Biochemist: A lone tryptophan sits among the strand residues of this site on the WGR domain-containing protein from Candidatus Bandiella numerosa.

The target sequence is: MTNSLKYKAKYSSALPVIQSHLWKRYYFESKDRYYIVILQQDLFHEWSIIKCYGGKDNKLGNLIIQSCDSYDEAINEIEEIKKTRKAHKYVLKYRK

The starting minibinder, 64 residues with two helices, is: MKRELTEEELEIFAELAERYNSGMRKLRAISAAGIRTPKEKIIELLNEVEDAREQLAELVEAVQ

In silico complex, binder last:
């Protein structure tokens, strides 16, 4: 069975709701480190926070994906991340 | 206002959804392994996932 048939069975009667305006992407950096945070919803409406971080001069990076039970929990976690990054001397730099 | 997707729209949706899911599967595997990974590879996967997600959003808005 092709992936197309699987998705046709899932979505034949209704489109998924994709709330792209609620997705967030933050880029933080300090003198020698970076920290990227992405809030997104998957095709099954589950919220996740993707965190990618490391040293700017390091070829290797770390990746953590954290599942969230709701959008409100995800936003609370994002606000905690902002506080922690600021406390560790990171500055938020936005990519448009 | 909802409507049924055409056969062509379903095929486009399925291709984008699989691209998104494949990229997320790779990212989740990296996260689960807990192993530091080439930064360039992580960024490539993140961009691939984001691109697919944006195209999915555009498709869904166009048919709603």
């Amino acid at each position: 069975m092709t992936n197309s048939l699987k998705y046709k069975a899932k979505y034949s009667s209704a489109l998924p709701v994709i709330q792209s305006h609620l997705w967030k992407r933050y880029y933080f950096e300090s003198k020698d480190r970076y920290y990227i945070v992405i809030l997104q919803q998957d095709l099954f409406h589950e919220w996740s926070i993707i965190k990618c971080y490391g040293g700017k001069d390091n070829k290797l990076g770390n990746l953590i994906i954290q599942s969230c039970d709701s959008y409100d929990e995800a936003i609370n976690e994002i606000e905690e991340i902002k506080k922690t990054r600021k406390a560790h001397k990171y500055v938020l730099k936005y990519r448009k | 206002m909802k409507r049924e997707l055409t056969e062509e729209e379903l095929e486009i949706f399925a291709e984008l959804a699989e691209r998104y899911n494949s990229g997320m599967r790779k990212l989740r595997a990296i996260s689960a392994a807990g192993i530091r990974t080439p930064k360039e590879k992580i960024i490539e996967l993140l961009n691939e996932v984001e691109d697919a997600r944006e195209q999915l959003a555009e498709l869904v808005e166009a048919v709603q």

How should I read the comparisons?

Structural biologist: Every structure and binding outcome is a computed prediction, not a measurement. Each design is compared with the template, the best binder up to that point.

Biochemist: What does R36Q/R53S do to the starting binder?

Structural biologist: Predicted affinity rises, and this becomes the template. In the binder's connecting loop, Q36 keeps target L60 but lets go of N62. On helix 2, S53 still touches the target tryptophan, W23, while binder E61 gains hydrogen bonds to target S20. Shorter, neutral side chains may fit more easily, but neither mutation can be credited alone.

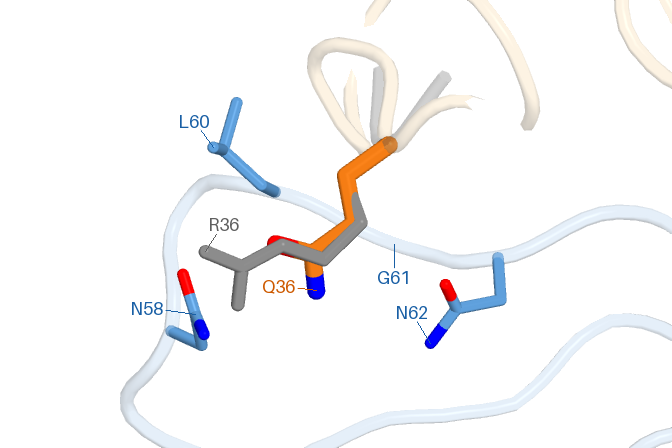
R36Q, with the old side chain in gray, the new one in orange, and target N58, L60, G61 and N62 in blue. Each close-up shows one of several predicted models, with close polar atoms joined by dashes; only those that persist from model to model count as bonds in the text.

Biochemist: And M24E/S31T, on helix 1?

Structural biologist: It is about level by the score, so the template stays. Binder E24 trades target I50 for I65 and lies near the like-charged target D42. T31 keeps the hydrogen bond to the target's I65 backbone. New hydrogen bonds from binder R28 may offset lost salt bridges to target D42 and K96.

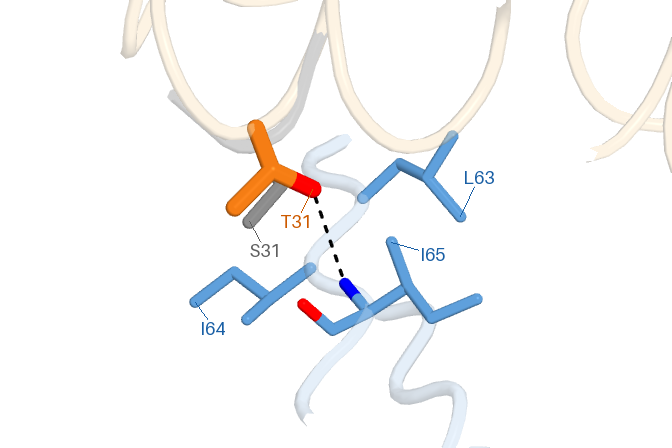
S31T beside target L63, I64 and I65.

Biochemist: How does E18T/I30M fare?

Structural biologist: It is computed to be unfavorable. On helix 1, E18 hydrogen-bonds to target N3 and rests against Y7, whereas threonine hardly reaches either. Binder M30 only grazes target L63, where isoleucine sits snugly. Either loss could matter.

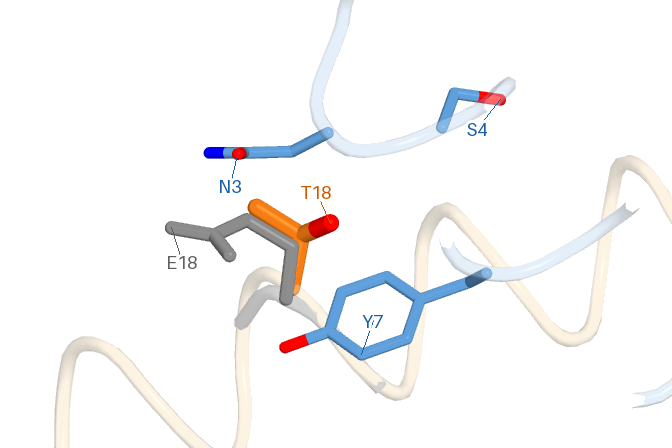
E18T with target N3, S4 and Y7.

Biochemist: What about L5P/F13I?

Structural biologist: Predicted affinity falls. Proline in the binder's opening loop gives up most of leucine's contact with target L15. On helix 1, F13 spans target Y11 and P16, but isoleucine reaches only P16. Thinner hydrophobic coverage is a plausible cause.

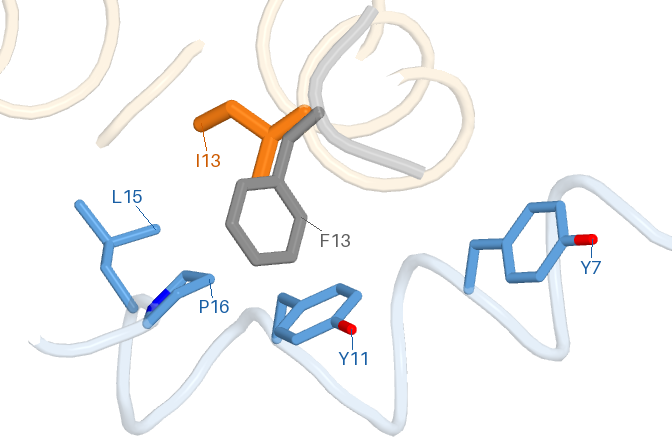
F13I among target Y7, Y11, L15 and P16.

Biochemist: What happens with L27N/S31V?

Structural biologist: This is expected to be a much weaker binder. V31 adds contact with target L63 but, lacking serine's hydroxyl, loses the hydrogen bond to the target's I65 backbone. Binder N27 still meets L63, now with a polar amide. Both mutations may leave polar groups poorly partnered.

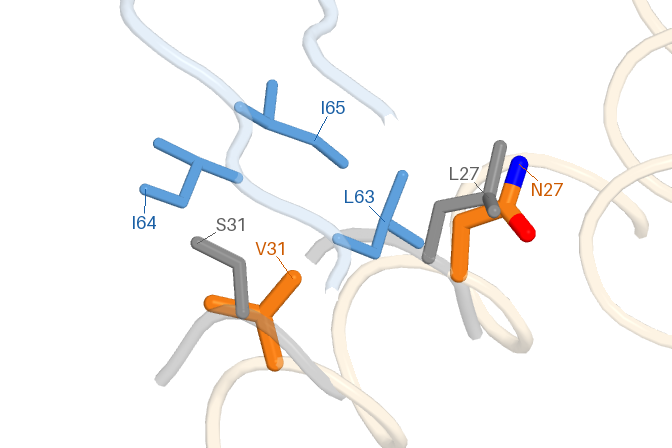
S31V and L27N against target L63, I64 and I65.

Biochemist: On helix 2, what does L46F/V63R give?

Structural biologist: It is inferior by the score. Binder L46 brushes target I38, I50 and C52, while phenylalanine settles on I38 alone. R63 loses valine's light touch on target L15, and the salt bridge from binder E50 to target K96 disappears. The ring's firmer contact apparently does not compensate.

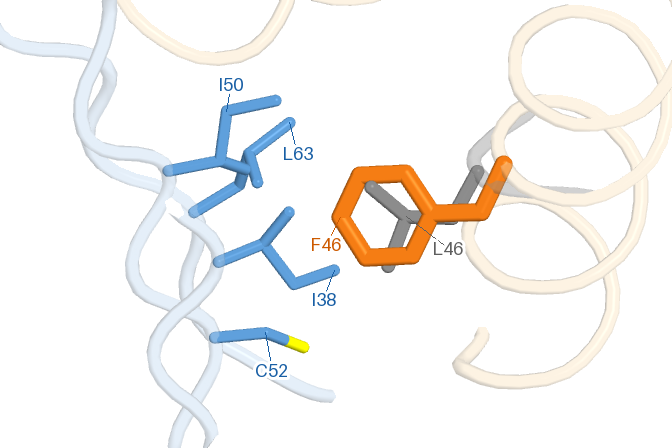
L46F near target I38, I50, C52 and L63.

Biochemist: And F13V/Q36T?

Structural biologist: The pair is predicted to destabilize the complex greatly. Binder V13 holds target Y11 but loses P16, while T36 keeps target L60 and adds G61. Binder V60 also slips off target I18. Losing the aromatic ring may contribute, though these contacts hardly explain so large a drop.

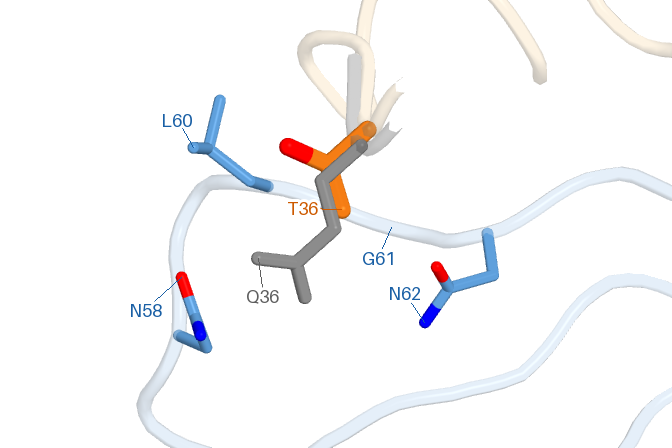
Q36T alongside target N58, L60, G61 and N62.

Biochemist: Where does P38E/A57M land?

Structural biologist: It is expected to be a weaker binder. The loop's P38 lies against target L60, which glutamate only skims. On helix 2, A57 touches target W23, whereas methionine meets I18 and S20 instead. A looser loop or the extra bulk could be responsible.

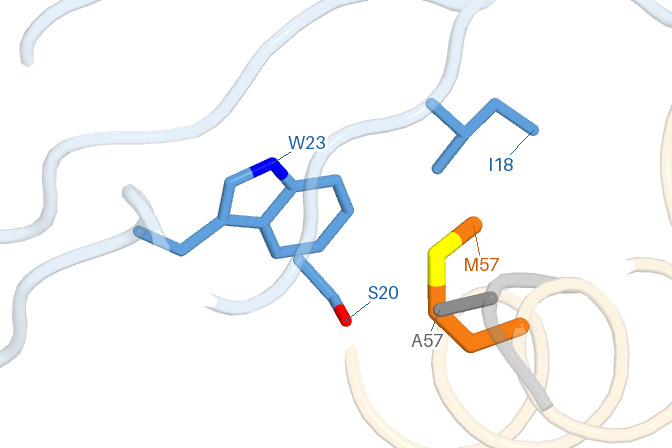
A57M with target I18, S20 and W23.

Biochemist: What comes of E11M/A17P?

Structural biologist: Predicted affinity drops. Binder M11 cannot keep glutamate's salt bridge to target K8, and P17 contacts target Y11 and L43 in place of alanine's partner, Y7. Proline lacks a backbone amide hydrogen, so it may also distort helix 1.

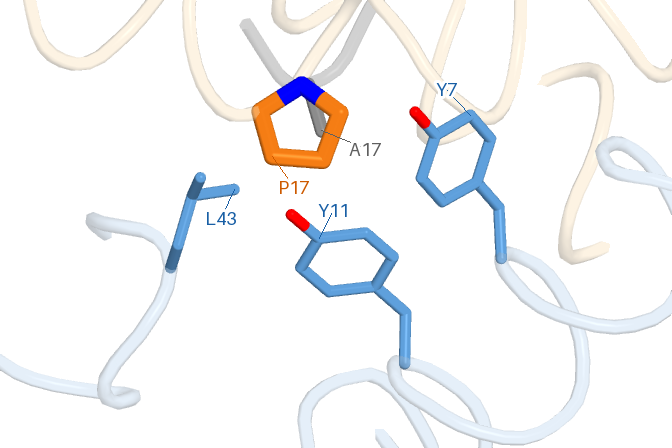
A17P near target Y7, Y11 and L43.

Biochemist: How about F13L/A57R?

Structural biologist: That is computed to be unfavorable. Binder L13 retains target Y11 and P16, although it may fit them less well than a flat ring. R57, like methionine, leaves target W23 for I18 and S20, and binder E54 loses its salt bridge to target K96. Position 57 may prefer something small.

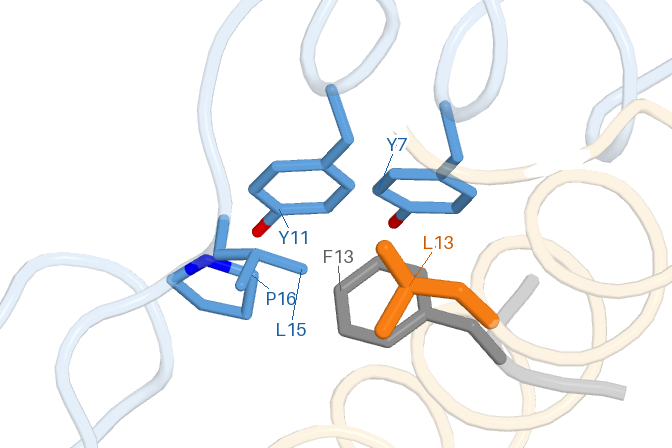
F13L beside target Y7, Y11, L15 and P16.

Biochemist: And E18K/Q64L?

Structural biologist: It is inferior by the score, so the template remains R36Q/R53S. Binder K18 still lies against target N3 and Y7 but loses the hydrogen bond to N3. At the binder's tail, L64 gives up glutamine's hydrogen bond to the target's P16 backbone. Those missing polar links may explain the decline.

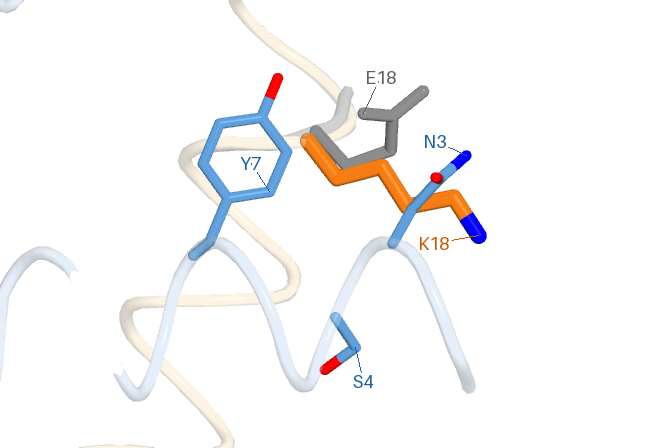
E18K with target N3, S4 and Y7.

Biochemist: What does Y20W/M24E do?

Structural biologist: It is predicted to stabilize the complex and becomes the template. On helix 1, W20 surrenders tyrosine's hydrogen bond to the target's Q41 backbone, but keeps target D42 and L43 and adds I18 and W23. Binder E24 loses target I50 and again sits near D42, while binder S53 gains a hydrogen bond to target Q40. The broad indole covering more hydrophobic surface is a plausible explanation, though no design isolates it.

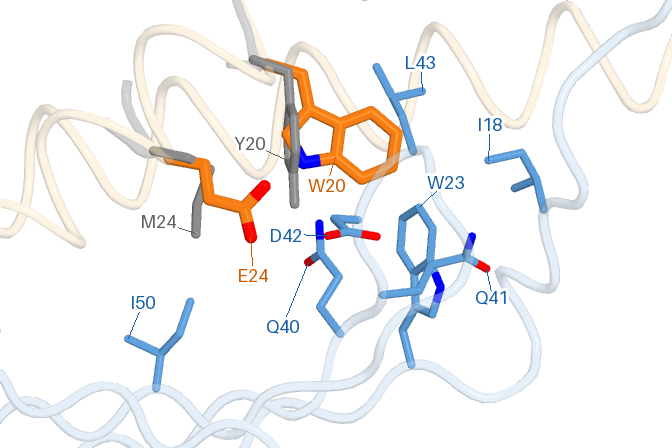
Y20W and M24E among target I18, W23, Q40, Q41, D42, L43 and I50.

Biochemist: From there, how does A17N/V60Y fare?

Structural biologist: Predicted affinity falls sharply. Binder N17 loses alanine's contact with target Y7, and Y60 on helix 2 keeps target I18 but loses L15. Binder L5, E7 and L10 shed contacts too, suggesting that the larger side chains unseat this end of the helical pair.

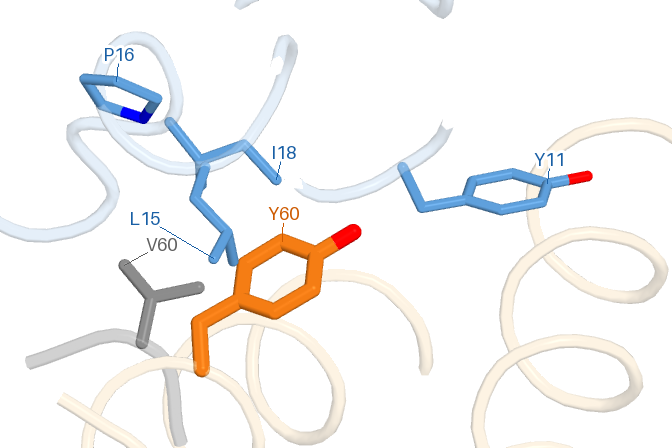
V60Y near target Y11, L15, P16 and I18.

Biochemist: What about T37G/I42L?

Structural biologist: Predicted affinity is essentially unchanged, and the template stands. The loop's hydrogen bond to target G61 runs between backbones, so glycine preserves it. On helix 2, L42 keeps target C52, G61 and L63 and adds N62, while binder P38 loses target L60. Gains and losses seem to cancel.

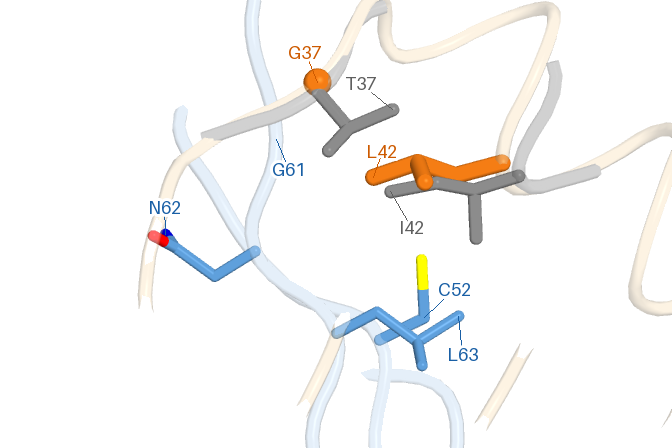
I42L and T37G with target C52, G61, N62 and L63.

Biochemist: And L46I/E54L?

Structural biologist: These mutations are predicted to destabilize the complex. Binder I46 touches target I38 just as leucine does. Farther along helix 2, L54 exchanges glutamate's salt bridge to target K96 for contact with W23. That may be a poor trade, though isoleucine's lower helix propensity could also count.

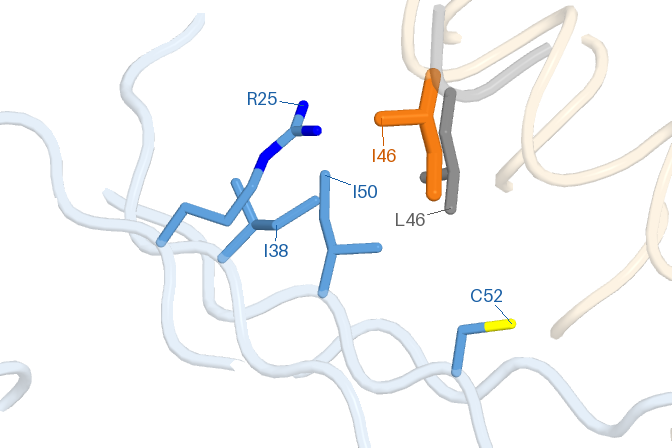
L46I beside target R25, I38, I50 and C52.

Biochemist: How does A14S/E18D compare?

Structural biologist: It is roughly tied by the score and is not carried forward. Binder A14 nestles against target S4 and K8, and serine hydrogen-bonds to their backbones. D18 stays against target N3 and Y7, its hydrogen bond moving from the S4 backbone to N3. Both conservative swaps appear tolerated together.

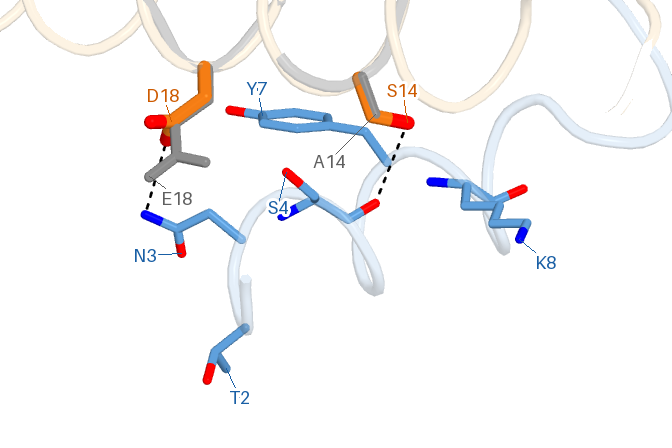
A14S and E18D with target T2, N3, S4, Y7 and K8.

Biochemist: Which design is best overall?

Structural biologist: Y20W/M24E/R36Q/R53S, which has a confidently modelled interface and is expected to be a far stronger binder than the start.

Its sequence is: MKRELTEEELEIFAELAERWNSGERKLRAISAAGIQTPKEKIIELLNEVEDASEQLAELVEAVQ

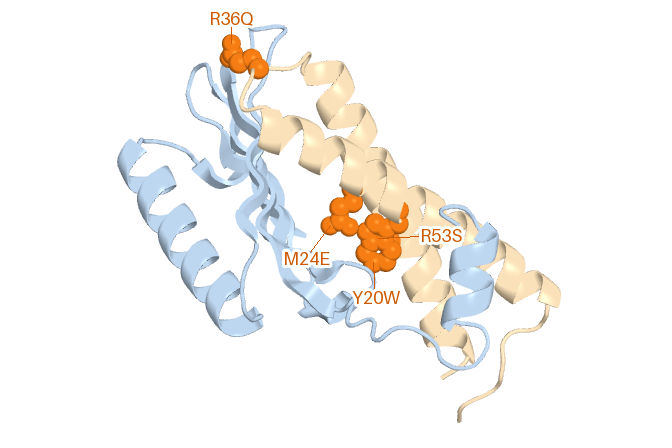
The whole final complex, with the target in pale blue, the binder in pale orange and the mutated side chains as orange spheres.

Biochemist: So what does this target want from a binder?

Structural biologist: The predictions favor aromatic side chains on helix 1, with F13 across target Y11 and P16, and W20 against target I18, W23 and L43. Aliphatic binder residues cover the other hydrophobic patches: L27, I30 and I42 meet target L63, while L5 and V60 meet target L15.

For polar contacts, they favor a hydroxyl at binder position 31 for the target's I65 backbone, an acidic hydrogen-bonding residue at 18, and glutamates at 11, 50 and 54 facing target K8, R25 and K96. Binder T37 and K39 pair with the backbone of the target's loop, and Q36 with S53 is preferred to two arginines.

They discourage shrinking binder F13, replacing the small A17 or A57, and trading hydrogen bonds or salt bridges for hydrophobic side chains. Because the mutations come in pairs, each single-position preference remains an inference.